Minibinder swaps against the transferase AcpT, worked round by round

The target is the 4'-phosphopantetheinyl transferase AcpT from Enterobacteriaceae.

Target sequence: MLSHTLSPLPEIIYGEQGKPAFAPETPLWFNLSHSGDDIALLLSDEGEVGCDIEVIRPRANWRWLANAVFSLGEHAEMDAVHPDQQLEMFWRIWTRKEAIVKQRGGSAWQIVSVDSTYNSSLSVSHCQLENLSLAICTPTPFTLTADSVQWIDSVN

Starting binder sequence: LKLKKSKGPNDIFIFSNLSKKQVKGALKAFAEFFGLEVEDDEDDEEDEDAYRVFRIMKRVIKERLNQ

The predicted pose of the binder on its target:
Amino acid sequence: MLSHTLSPLPEIIYGEQGKPAFAPETPLWFNLSHSGDDIALLLSDEGEVGCDIEVIRPRANWRWLANAVFSLGEHAEMDAVHPDQQLEMFWRIWTRKEAIVKQRGGSAWQIVSVDSTYNSSLSVSHCQLENLSLAICTPTPFTLTADSVQWIDSVN
Amino acid sequence: LKLKKSKGPNDIFIFSNLSKKQVKGALKAFAEFFGLEVEDDEDDEEDEDAYRVFRIMKRVIKERLNQ
């Protein structure tokens, strides 16, 4: 039987570390992330991007994880906030680091080598949305705010 | 639901209020649509809301490609 229901679909290829991307002739880039009850989809026409979304909640041993993974600059950010705000700062830093890793198509363990406070040619921006931490990494400057997000609620 | 016109190079969408099954189902449908490798467990999950989420994901991609 013919697979005749073909639509004009962009082809997806994989980077060296498994990052999916549209084939080079398609001038659109994307990245997906999910956490808890949410899926984040980032689309861009400028080049490779990364996004990460996380639920802000205590995970077991998150202070130990910060001590093991964060750079000196990231530790300074943690130390600069009141202890009651350190959980939110942990997720802000973590989400930013993950977006950077994803933008470069890296593997999960590269988070230990990423410094989210490092000034580079890429832009990293973060927004807290109630109990969600959202970060994106883009090739040109972009300021992420609550108004940047298009919410698509599954219940309608 | 009405999709906003792109204002710049980047669009960010959050599909919200999903169950774990809906998240898994939507991501599985996305991967299968684009020919990505997935585990074959379609019999375990039938969720019209997951398929609806996937259709909207496809729609936002198609609309962006047409701009």

Every structure and every binding outcome described here is computed, not measured in an experiment.

Round 1. The starting design is the first parent. Four swaps are made in the binder: L3K in a loop, F13L in the first strand, F34Q in the first helix and M57Q in the second helix. What happens to predicted binding?
Result: It is sharply reduced, and the parent stays. The model no longer settles on a placement for the complex. In the parent, Phe13 lies against the target's Leu43, Gln150 and Ile152, Phe34 against Pro10, Ile12 and Phe22, and Met57 against Leu32. A likely reason is that polar glutamines suit these greasy neighbors poorly, though no single swap can be blamed.

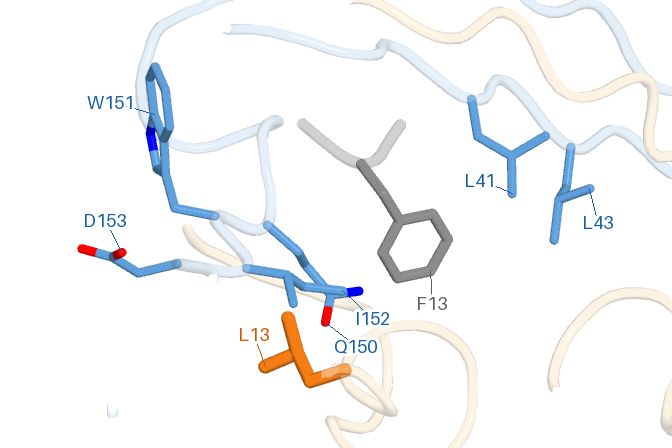
F13L with the variant laid onto the earlier design's pose: old side chain gray, new one orange, and target residues Leu41, Leu43, Gln150, Trp151, Ile152 and Asp153 blue. Throughout, dashed lines are the polar contacts of just the one model drawn; some don't hold up in repeat predictions, and the text doesn't count them.

Round 2. The same parent takes P9V and E37Q in loops, I12D in the first strand and L65F in the second helix. Does the complex tolerate them?
Result: Computed binding goes down by a large margin, and the swaps are dropped. Again the model finds no placement it trusts. Ile12 of the parent touches the target's Leu42, Leu134, Ser148 and Val149, while Pro9 sits on Glu46 and Leu65 on Pro10 and Leu28. The charge of Asp12 among mostly nonpolar residues is a plausible cause, but the other three swaps arrive with it.

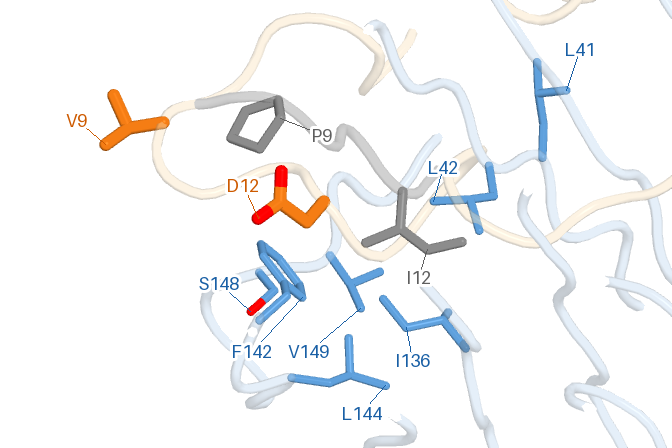
I12D and P9V with the variant laid onto the earlier design's pose, beside target residues Leu41, Leu42, Ile136, Phe142, Leu144, Ser148 and Val149.

Round 3. Now the changes are milder: I12V in the first strand, with A26F and L27I in the first helix. Does trading one nonpolar side chain for another matter?
Result: Predicted affinity is essentially unchanged, so the parent is kept. Val12 holds the backbone pairing with the target's Gln150 but loses the side-chain contacts of Ile12. Ile27 loses the parent's contacts with His34 and Ile39, whereas Phe26 gains Leu32 and Ile39. The new aromatic surface may offset what the smaller valine gives up.

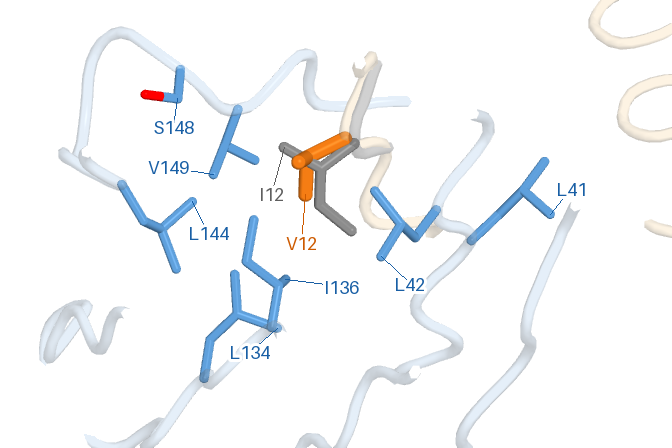
I12V beside target residues Leu41, Leu42, Leu134, Ile136, Leu144, Ser148 and Val149.

Round 4. Two strand phenylalanines change, F13S and F15M, together with V23A and F33L in the first helix. Can the strand hold its place with less aromatic surface?
Result: The modelled interaction gets much weaker, and none of the swaps is kept. Both strand positions keep their backbone pairing, with the target's Leu41 and Ile39. Ser13 gains a hydrogen bond to Gln150 but loses the packing on Leu43 and Ile152. Met15 no longer rests on Leu41, Ala23 loses Ile39, and Leu33 hardly meets Leu9. The shared loss of nonpolar contact probably outweighs one new hydrogen bond.

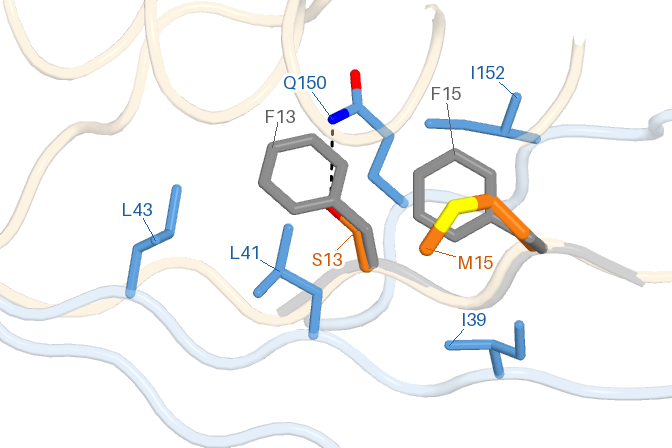
F13S and F15M beside target residues Ile39, Leu41, Leu43, Gln150 and Ile152.

Round 5. The parent receives D11N and F15A in the first strand, L27D in the first helix and I61V in the second. How does it fare?
Result: These swaps are predicted to destabilize the complex strongly, and the parent stands. Asn11 and Ala15 retain their backbone pairing, but Ala15 loses all the packing that Phe15 has on the target's Ile39, Leu41 and Ile152. Asp27 has no steady contact where Leu27 touches His34 and Ile39, and Val61 loses Leu43. Alanine is simply too small to replace phenylalanine's contacts, which may explain part of the drop.

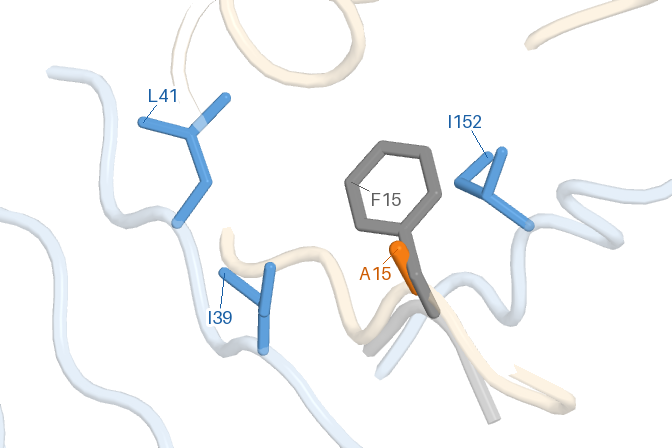
F15A beside target residues Ile39, Leu41 and Ile152.

Round 6. This time the swaps are F13Y in the first strand, V23I in the first helix and V60L in the second. Is tyrosine acceptable where phenylalanine sits?
Result: Predicted binding is about the same, and the parent is unchanged. Tyr13 keeps the backbone pairing with the target's Leu41 and the contacts with Leu43 and Gln150, losing only Ile152. Ile23 keeps His34 and exchanges Ile39 for Asp37, while Leu60 remains at the margin, as Val60 is. All three swaps broadly preserve side-chain character, which fits the small effect.

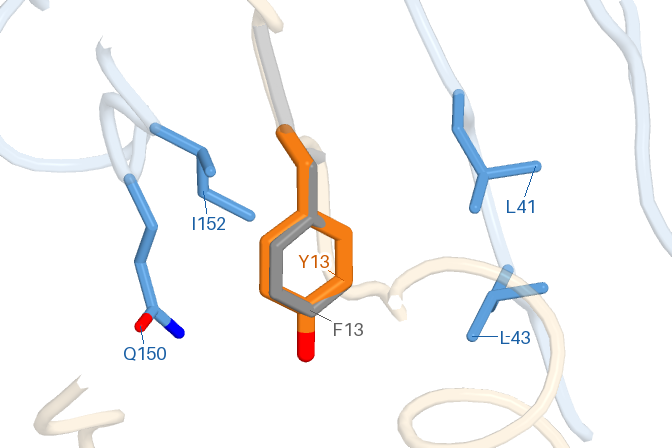
F13Y beside target residues Leu41, Leu43, Gln150 and Ile152.

Round 7. Next come F15L in the first strand, L27K and F33Y in the first helix, and L65Y in the second helix. Up, down or level?
Result: Down: computed binding is plainly reduced, and the parent remains. Leu15 keeps its pairing with the target's Ile39 but packs only on Ile152. Lys27 just grazes His34. Tyr33 still meets Leu9, and Tyr65 even adds Thr26 to Pro10 and Leu28. The added tyrosine contact does not rescue the set; the charged lysine near Ile39 is one possible weakness.

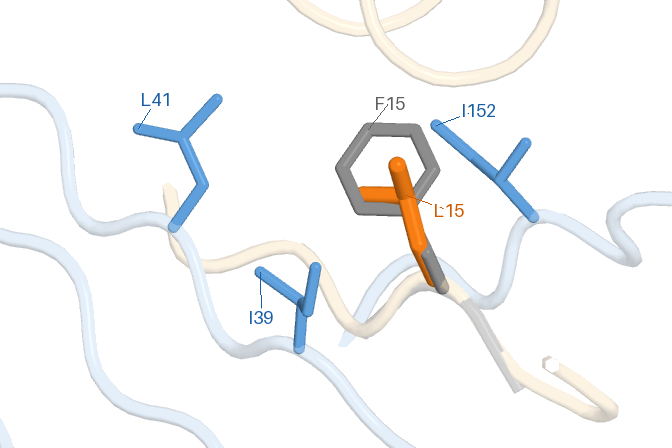
F15L beside target residues Ile39, Leu41 and Ile152.

Round 8. P9K in a loop, D11L and F15M in the first strand, and M57S in the second helix are tried on the parent. What does the model make of them?
Result: The predicted interaction becomes far weaker, with no reliable placement, and all four swaps are discarded. In the parent, Pro9 and Asp11 pair through their backbones with the target's Asp45 and Leu43, Phe15 covers Ile39, Leu41 and Ile152, and Met57 meets Leu32. Small, polar Ser57 offers little to a leucine, but the round cannot separate its effect from the others.

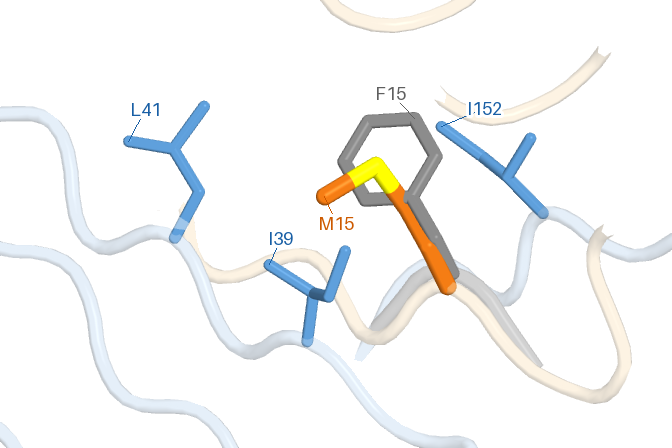
F15M beside target residues Ile39, Leu41 and Ile152.

Round 9. F15L returns in the first strand, now with V23P in the first helix and V60I and I61V in the second. Does the new company change the outcome?
Result: Predicted affinity stays level, and the parent is retained. Leu15 keeps only its backbone pairing with the target's Ile39, and Pro23 has no steady contact. In compensation, Ile60 now packs on Leu41 and Ile152, and Val61 touches Leu9 and Phe22. The larger isoleucine may make up for some of the surface lost at position 15, so Leu15 is not ruinous in every setting.

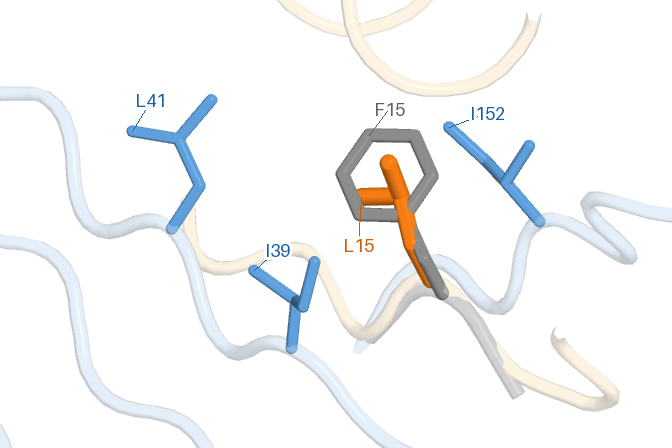
F15L beside target residues Ile39, Leu41 and Ile152.

Round 10. The parent takes K4L and L18F in loops, and V23F and F34W in the first helix. Do bigger aromatic side chains help?
Result: No; predicted binding is reduced severely, and the parent holds. Leu4 loses the hydrogen bond that Lys4's backbone makes to the target's Gln150. Phe18 moves from Asp37 and Ile39 to Ser154, and Phe23 loses His34. Trp34 has no steady contact, where Phe34 meets Pro10, Ile12 and Phe22. Tryptophan may be too bulky for that site.

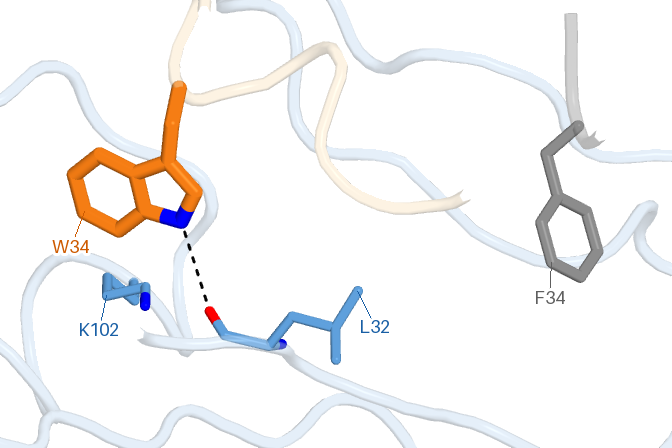
F34W with the old binder laid onto the new pose, beside target residues Leu32 and Lys102.

Round 11. L1F and P9E fall in loops, I56F and M57N in the second helix. Can the parent absorb them?
Result: The swaps are predicted to destabilize the complex badly, and they go no further. The model cannot place the binder with confidence. Pro9 of the parent lies on the target's Glu46 and pairs with Asp45, Ile56 touches Ile152, and Met57 touches Leu32. Glu9 would bring negative charge close to two acidic residues, a likely source of repulsion, though the other swaps may contribute.

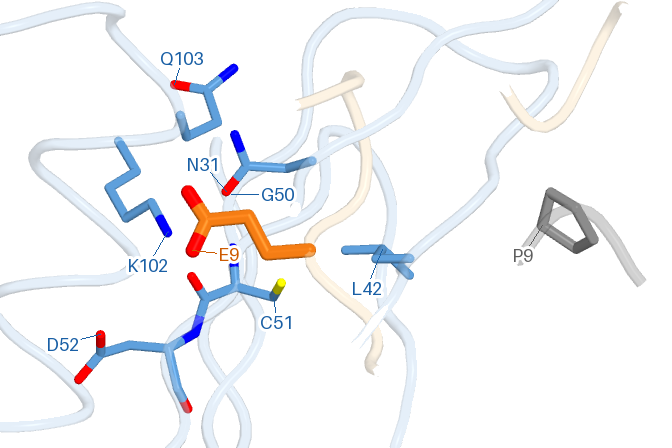
P9E with the variant laid onto the earlier design's pose, beside target residues Asn31, Leu42, Gly50, Cys51, Asp52, Lys102 and Gln103.

Round 12. The swaps are I12L and S16R in the first strand, L18Y in the loop after it, and I56L in the second helix. What is the effect?
Result: Predicted binding is clearly improved, and all four swaps are carried forward. Arg16 keeps the backbone pairing and the contact with the target's Trp151, and adds a salt bridge with Asp153. Tyr18 gives up Asp37 and Ile39 for Ile152, Asp153 and Ser154, with a side-chain hydrogen bond to the backbone of Ile152. Leu12 loses Ser148 and Val149, and Leu56 only grazes Ile152. The opposite charges at Arg16 and Asp153 probably help, but the gain belongs to the set.

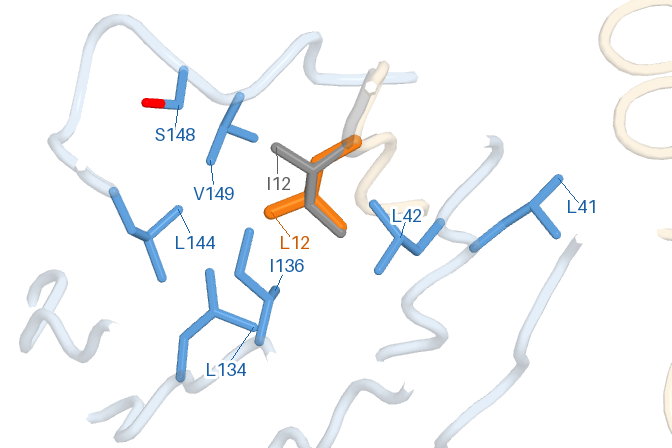
I12L beside target residues Leu41, Leu42, Leu134, Ile136, Leu144, Ser148 and Val149.

Round 13. The new parent, with Leu12, Arg16, Tyr18 and Leu56, takes K4R in a loop, L12I in the first strand and F34M in the first helix. Does anything change?
Result: The modelled interaction gets plainly stronger again, and all three swaps join the parent. Arg4 keeps the contacts with the target's Gln150 and adds side-chain hydrogen bonds to the backbone of Asp147, Ser148 and Val149. Ile12 regains Ser148 and Val149. Met34 keeps its backbone hydrogen bond to Tyr14 and trades Ile12 for Pro20. The added polar contacts of arginine are a reasonable explanation, though not an isolated one.

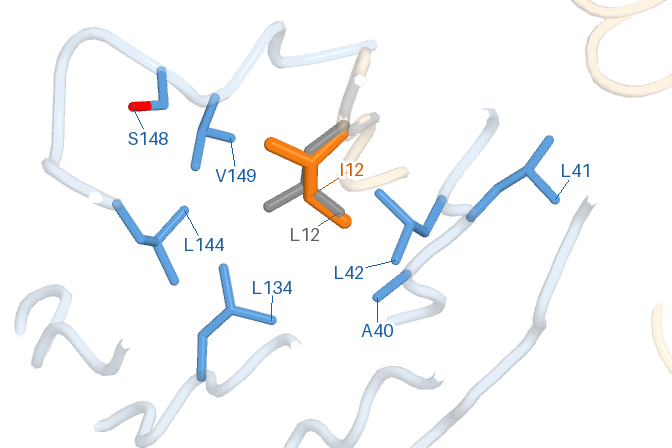
L12I beside target residues Ala40, Leu41, Leu42, Leu134, Leu144, Ser148 and Val149.

Round 14. On this parent, D11Y and R16K are made in the first strand, N17H in the next loop and F33L in the first helix. Is lysine as good as arginine here?
Result: Computed binding falls steeply, and the parent stays. The whole pose shifts. Lys16 bridges to the target's Asp38 instead of Asp153, though it still packs on Trp151 and Asp153. His17 keeps its hydrogen bonds to Asp153 and Ser154 and adds contacts with Asp37 and Val155. Leu33 loses Leu9, Ile12 and Phe22, and Arg4 loses several hydrogen bonds. Losing phenylalanine's larger nonpolar surface may contribute, but the shift blurs the cause.

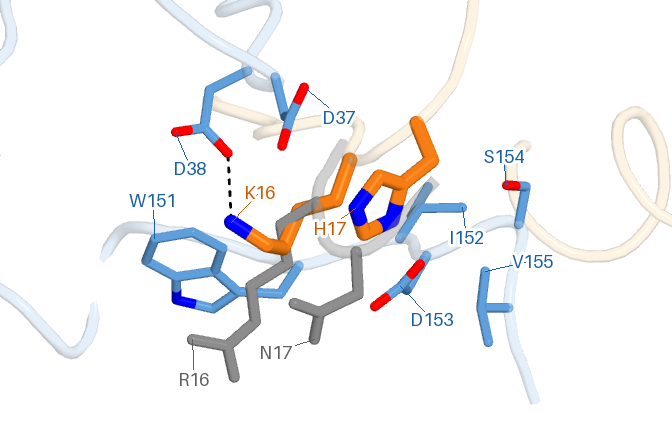
R16K and N17H beside target residues Asp37, Asp38, Trp151, Ile152, Asp153, Ser154 and Val155.

Round 15. I14M and R16I change the first strand, V23R the first helix and V53I the second. Where does this lead?
Result: To a much weaker predicted interaction, so the parent is not replaced. Met14 keeps its pairing and even adds the target's Asp38 and Ala40. Arg23 gains a salt bridge with Asp37 but loses Ile39. Ile16 keeps Trp151 but loses Asp153 along with the salt bridge, and Tyr18 loses Ile152. An uncharged isoleucine cannot replace arginine's attraction to an aspartate, which may be part of the cost.

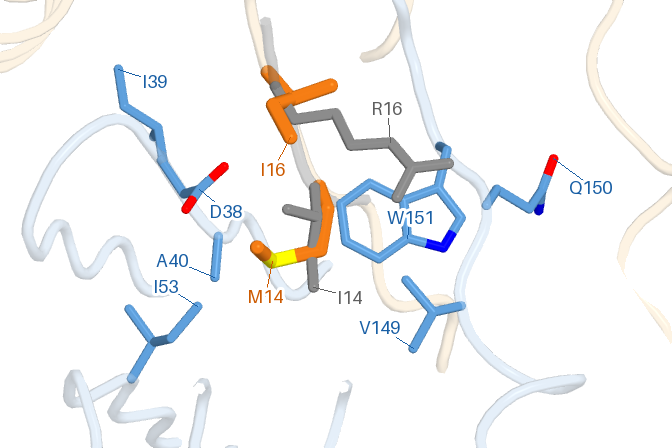
I14M and R16I beside target residues Asp38, Ile39, Ala40, Ile53, Val149, Gln150 and Trp151.

Round 16. The parent takes N17K in a loop, F33E in the first helix and K62R in the second. Do more charged side chains pay off?
Result: They do not: predicted affinity decreases plainly, and the parent is kept. Lys17 keeps its backbone hydrogen bond to the target's Ser154 but loses Asn17's contacts with Asp153. Glu33 holds Leu9 and loses Ile12 and Phe22. Arg62 leaves Leu9 for Ser7, where it gains a hydrogen bond to the backbone. A charged glutamate is probably a poor partner for those nonpolar residues.

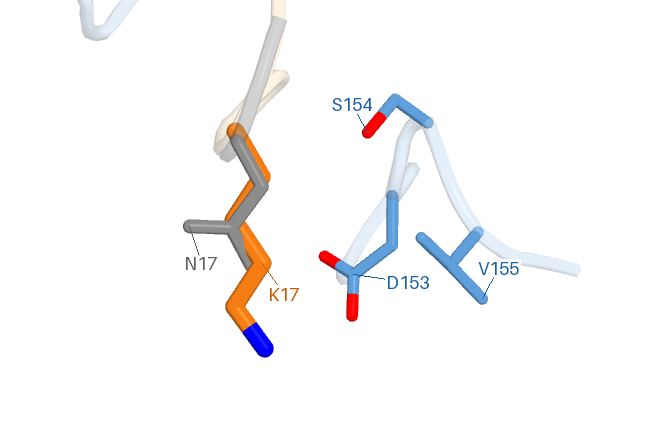
N17K beside target residues Asp153, Ser154 and Val155.

Round 17. Two neighboring positions become aromatic, R16F in the first strand and Y18F in the loop, while L65K alters the second helix. Does aromatic surface make up for lost polar groups?
Result: Not here; predicted binding is greatly reduced, and the swaps are abandoned. Phe16 packs on the target's Trp151, Ile152 and Asp153 but lacks the salt bridge and the pairing with Ser154. Phe18 loses Ile152, including the hydrogen bond to its backbone. Lys65 only brushes Pro10 and Leu28. Phenylalanine lacks tyrosine's hydroxyl and arginine's charge, which fits the lost polar contacts.

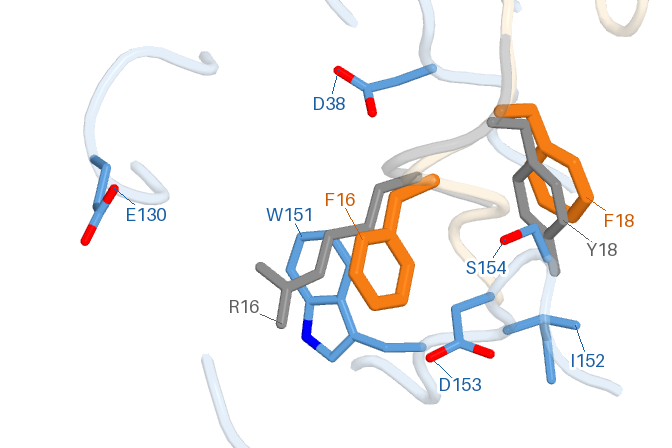
R16F and Y18F beside target residues Asp38, Glu130, Trp151, Ile152, Asp153 and Ser154.

Round 18. I14G is made in the first strand, with E48D and R55E in the second helix. How much rests on the side chain at position 14?
Result: The set is predicted to destabilize the complex strongly, and the parent remains. Gly14 keeps the backbone pairing with the target's Gln150 and Ile152 but loses the packing on Ile53, Val149 and Trp151. Positions 48 and 55 have no steady target contact before or after. Glycine has no side chain to fill the space, so I14G is the likeliest culprit, although R55E also reverses a charge.

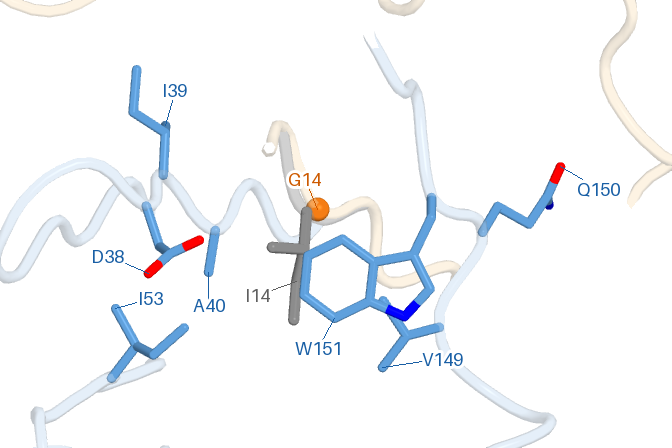
I14G beside target residues Asp38, Ile39, Ala40, Ile53, Val149, Gln150 and Trp151.

Round 19. I12L and R16Y are placed in the first strand and V60R in the second helix. Can tyrosine stand in for arginine?
Result: Predicted binding drops heavily, and the parent is unchanged. Tyr16 packs on the target's Trp151, Ile152 and Asp153 and makes a hydrogen bond to Asp153, but the salt bridge is gone. Leu12 again loses Ser148 and Val149. Arg60 only skims Leu43 and Ile152, and Arg4 loses some of its hydrogen bonds. Tyrosine's lack of positive charge may matter, as may a charged Arg60 near nonpolar residues.

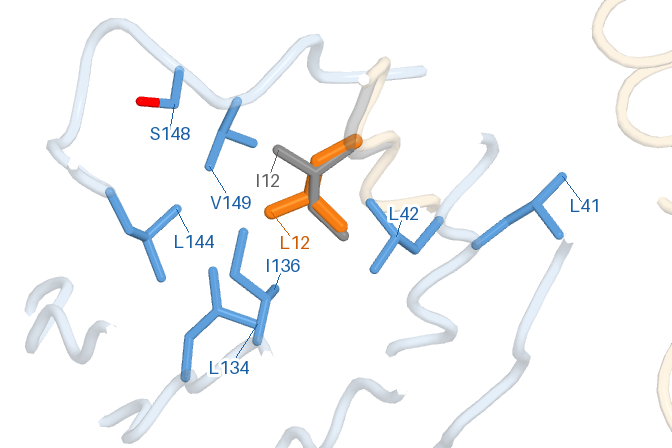
I12L beside target residues Leu41, Leu42, Leu134, Ile136, Leu144, Ser148 and Val149.

The overall best is the parent from round 13. It differs from the start by K4R, S16R, L18Y, F34M and I56L, and its predicted binding is far better.

Final binder sequence: LKLRKSKGPNDIFIFRNYSKKQVKGALKAFAEFMGLEVEDDEDDEEDEDAYRVFRLMKRVIKERLNQ

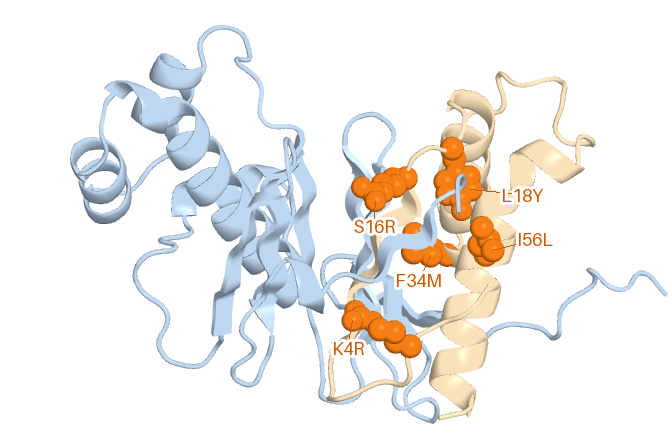
The whole final complex, target pale blue and binder pale orange, with the side chains that differ from the start as orange spheres.

What do the predictions favor against this target? First, a binder strand, residues 11 to 16, whose backbone pairs with the target's Ile39, Leu41 and Leu43 and with Gln150, Ile152 and Ser154. Pairing alone is not enough, since several much weaker variants keep it. Position 12 wants a nonpolar side chain: isoleucine makes the most contacts, valine and leucine appear in rounds that hold level or improve, and aspartate appears in a failure. Position 13 accepts phenylalanine or tyrosine. Position 14 is best left as isoleucine, and position 15 as phenylalanine, with leucine giving mixed results.

Next to the strand, the target's Asp153 seems to favor arginine at position 16; every round that replaces it with lysine, isoleucine, phenylalanine or tyrosine fares much worse, always alongside other swaps. Tyrosine at 18 and arginine at 4 add hydrogen bonds to the target's backbone, and asparagine at 17 is worth keeping.

The helices need nonpolar side chains facing the target's Leu9, Ile12, Phe22 and Leu32: phenylalanine at 33, methionine at 34 and methionine at 57. Avoid polar or charged residues there and at 27, tryptophan at 34, and any replacement of Pro9, since all three tried coincide with a lost pose. Most swaps came in groups, so these are leanings of the model, not proven rules.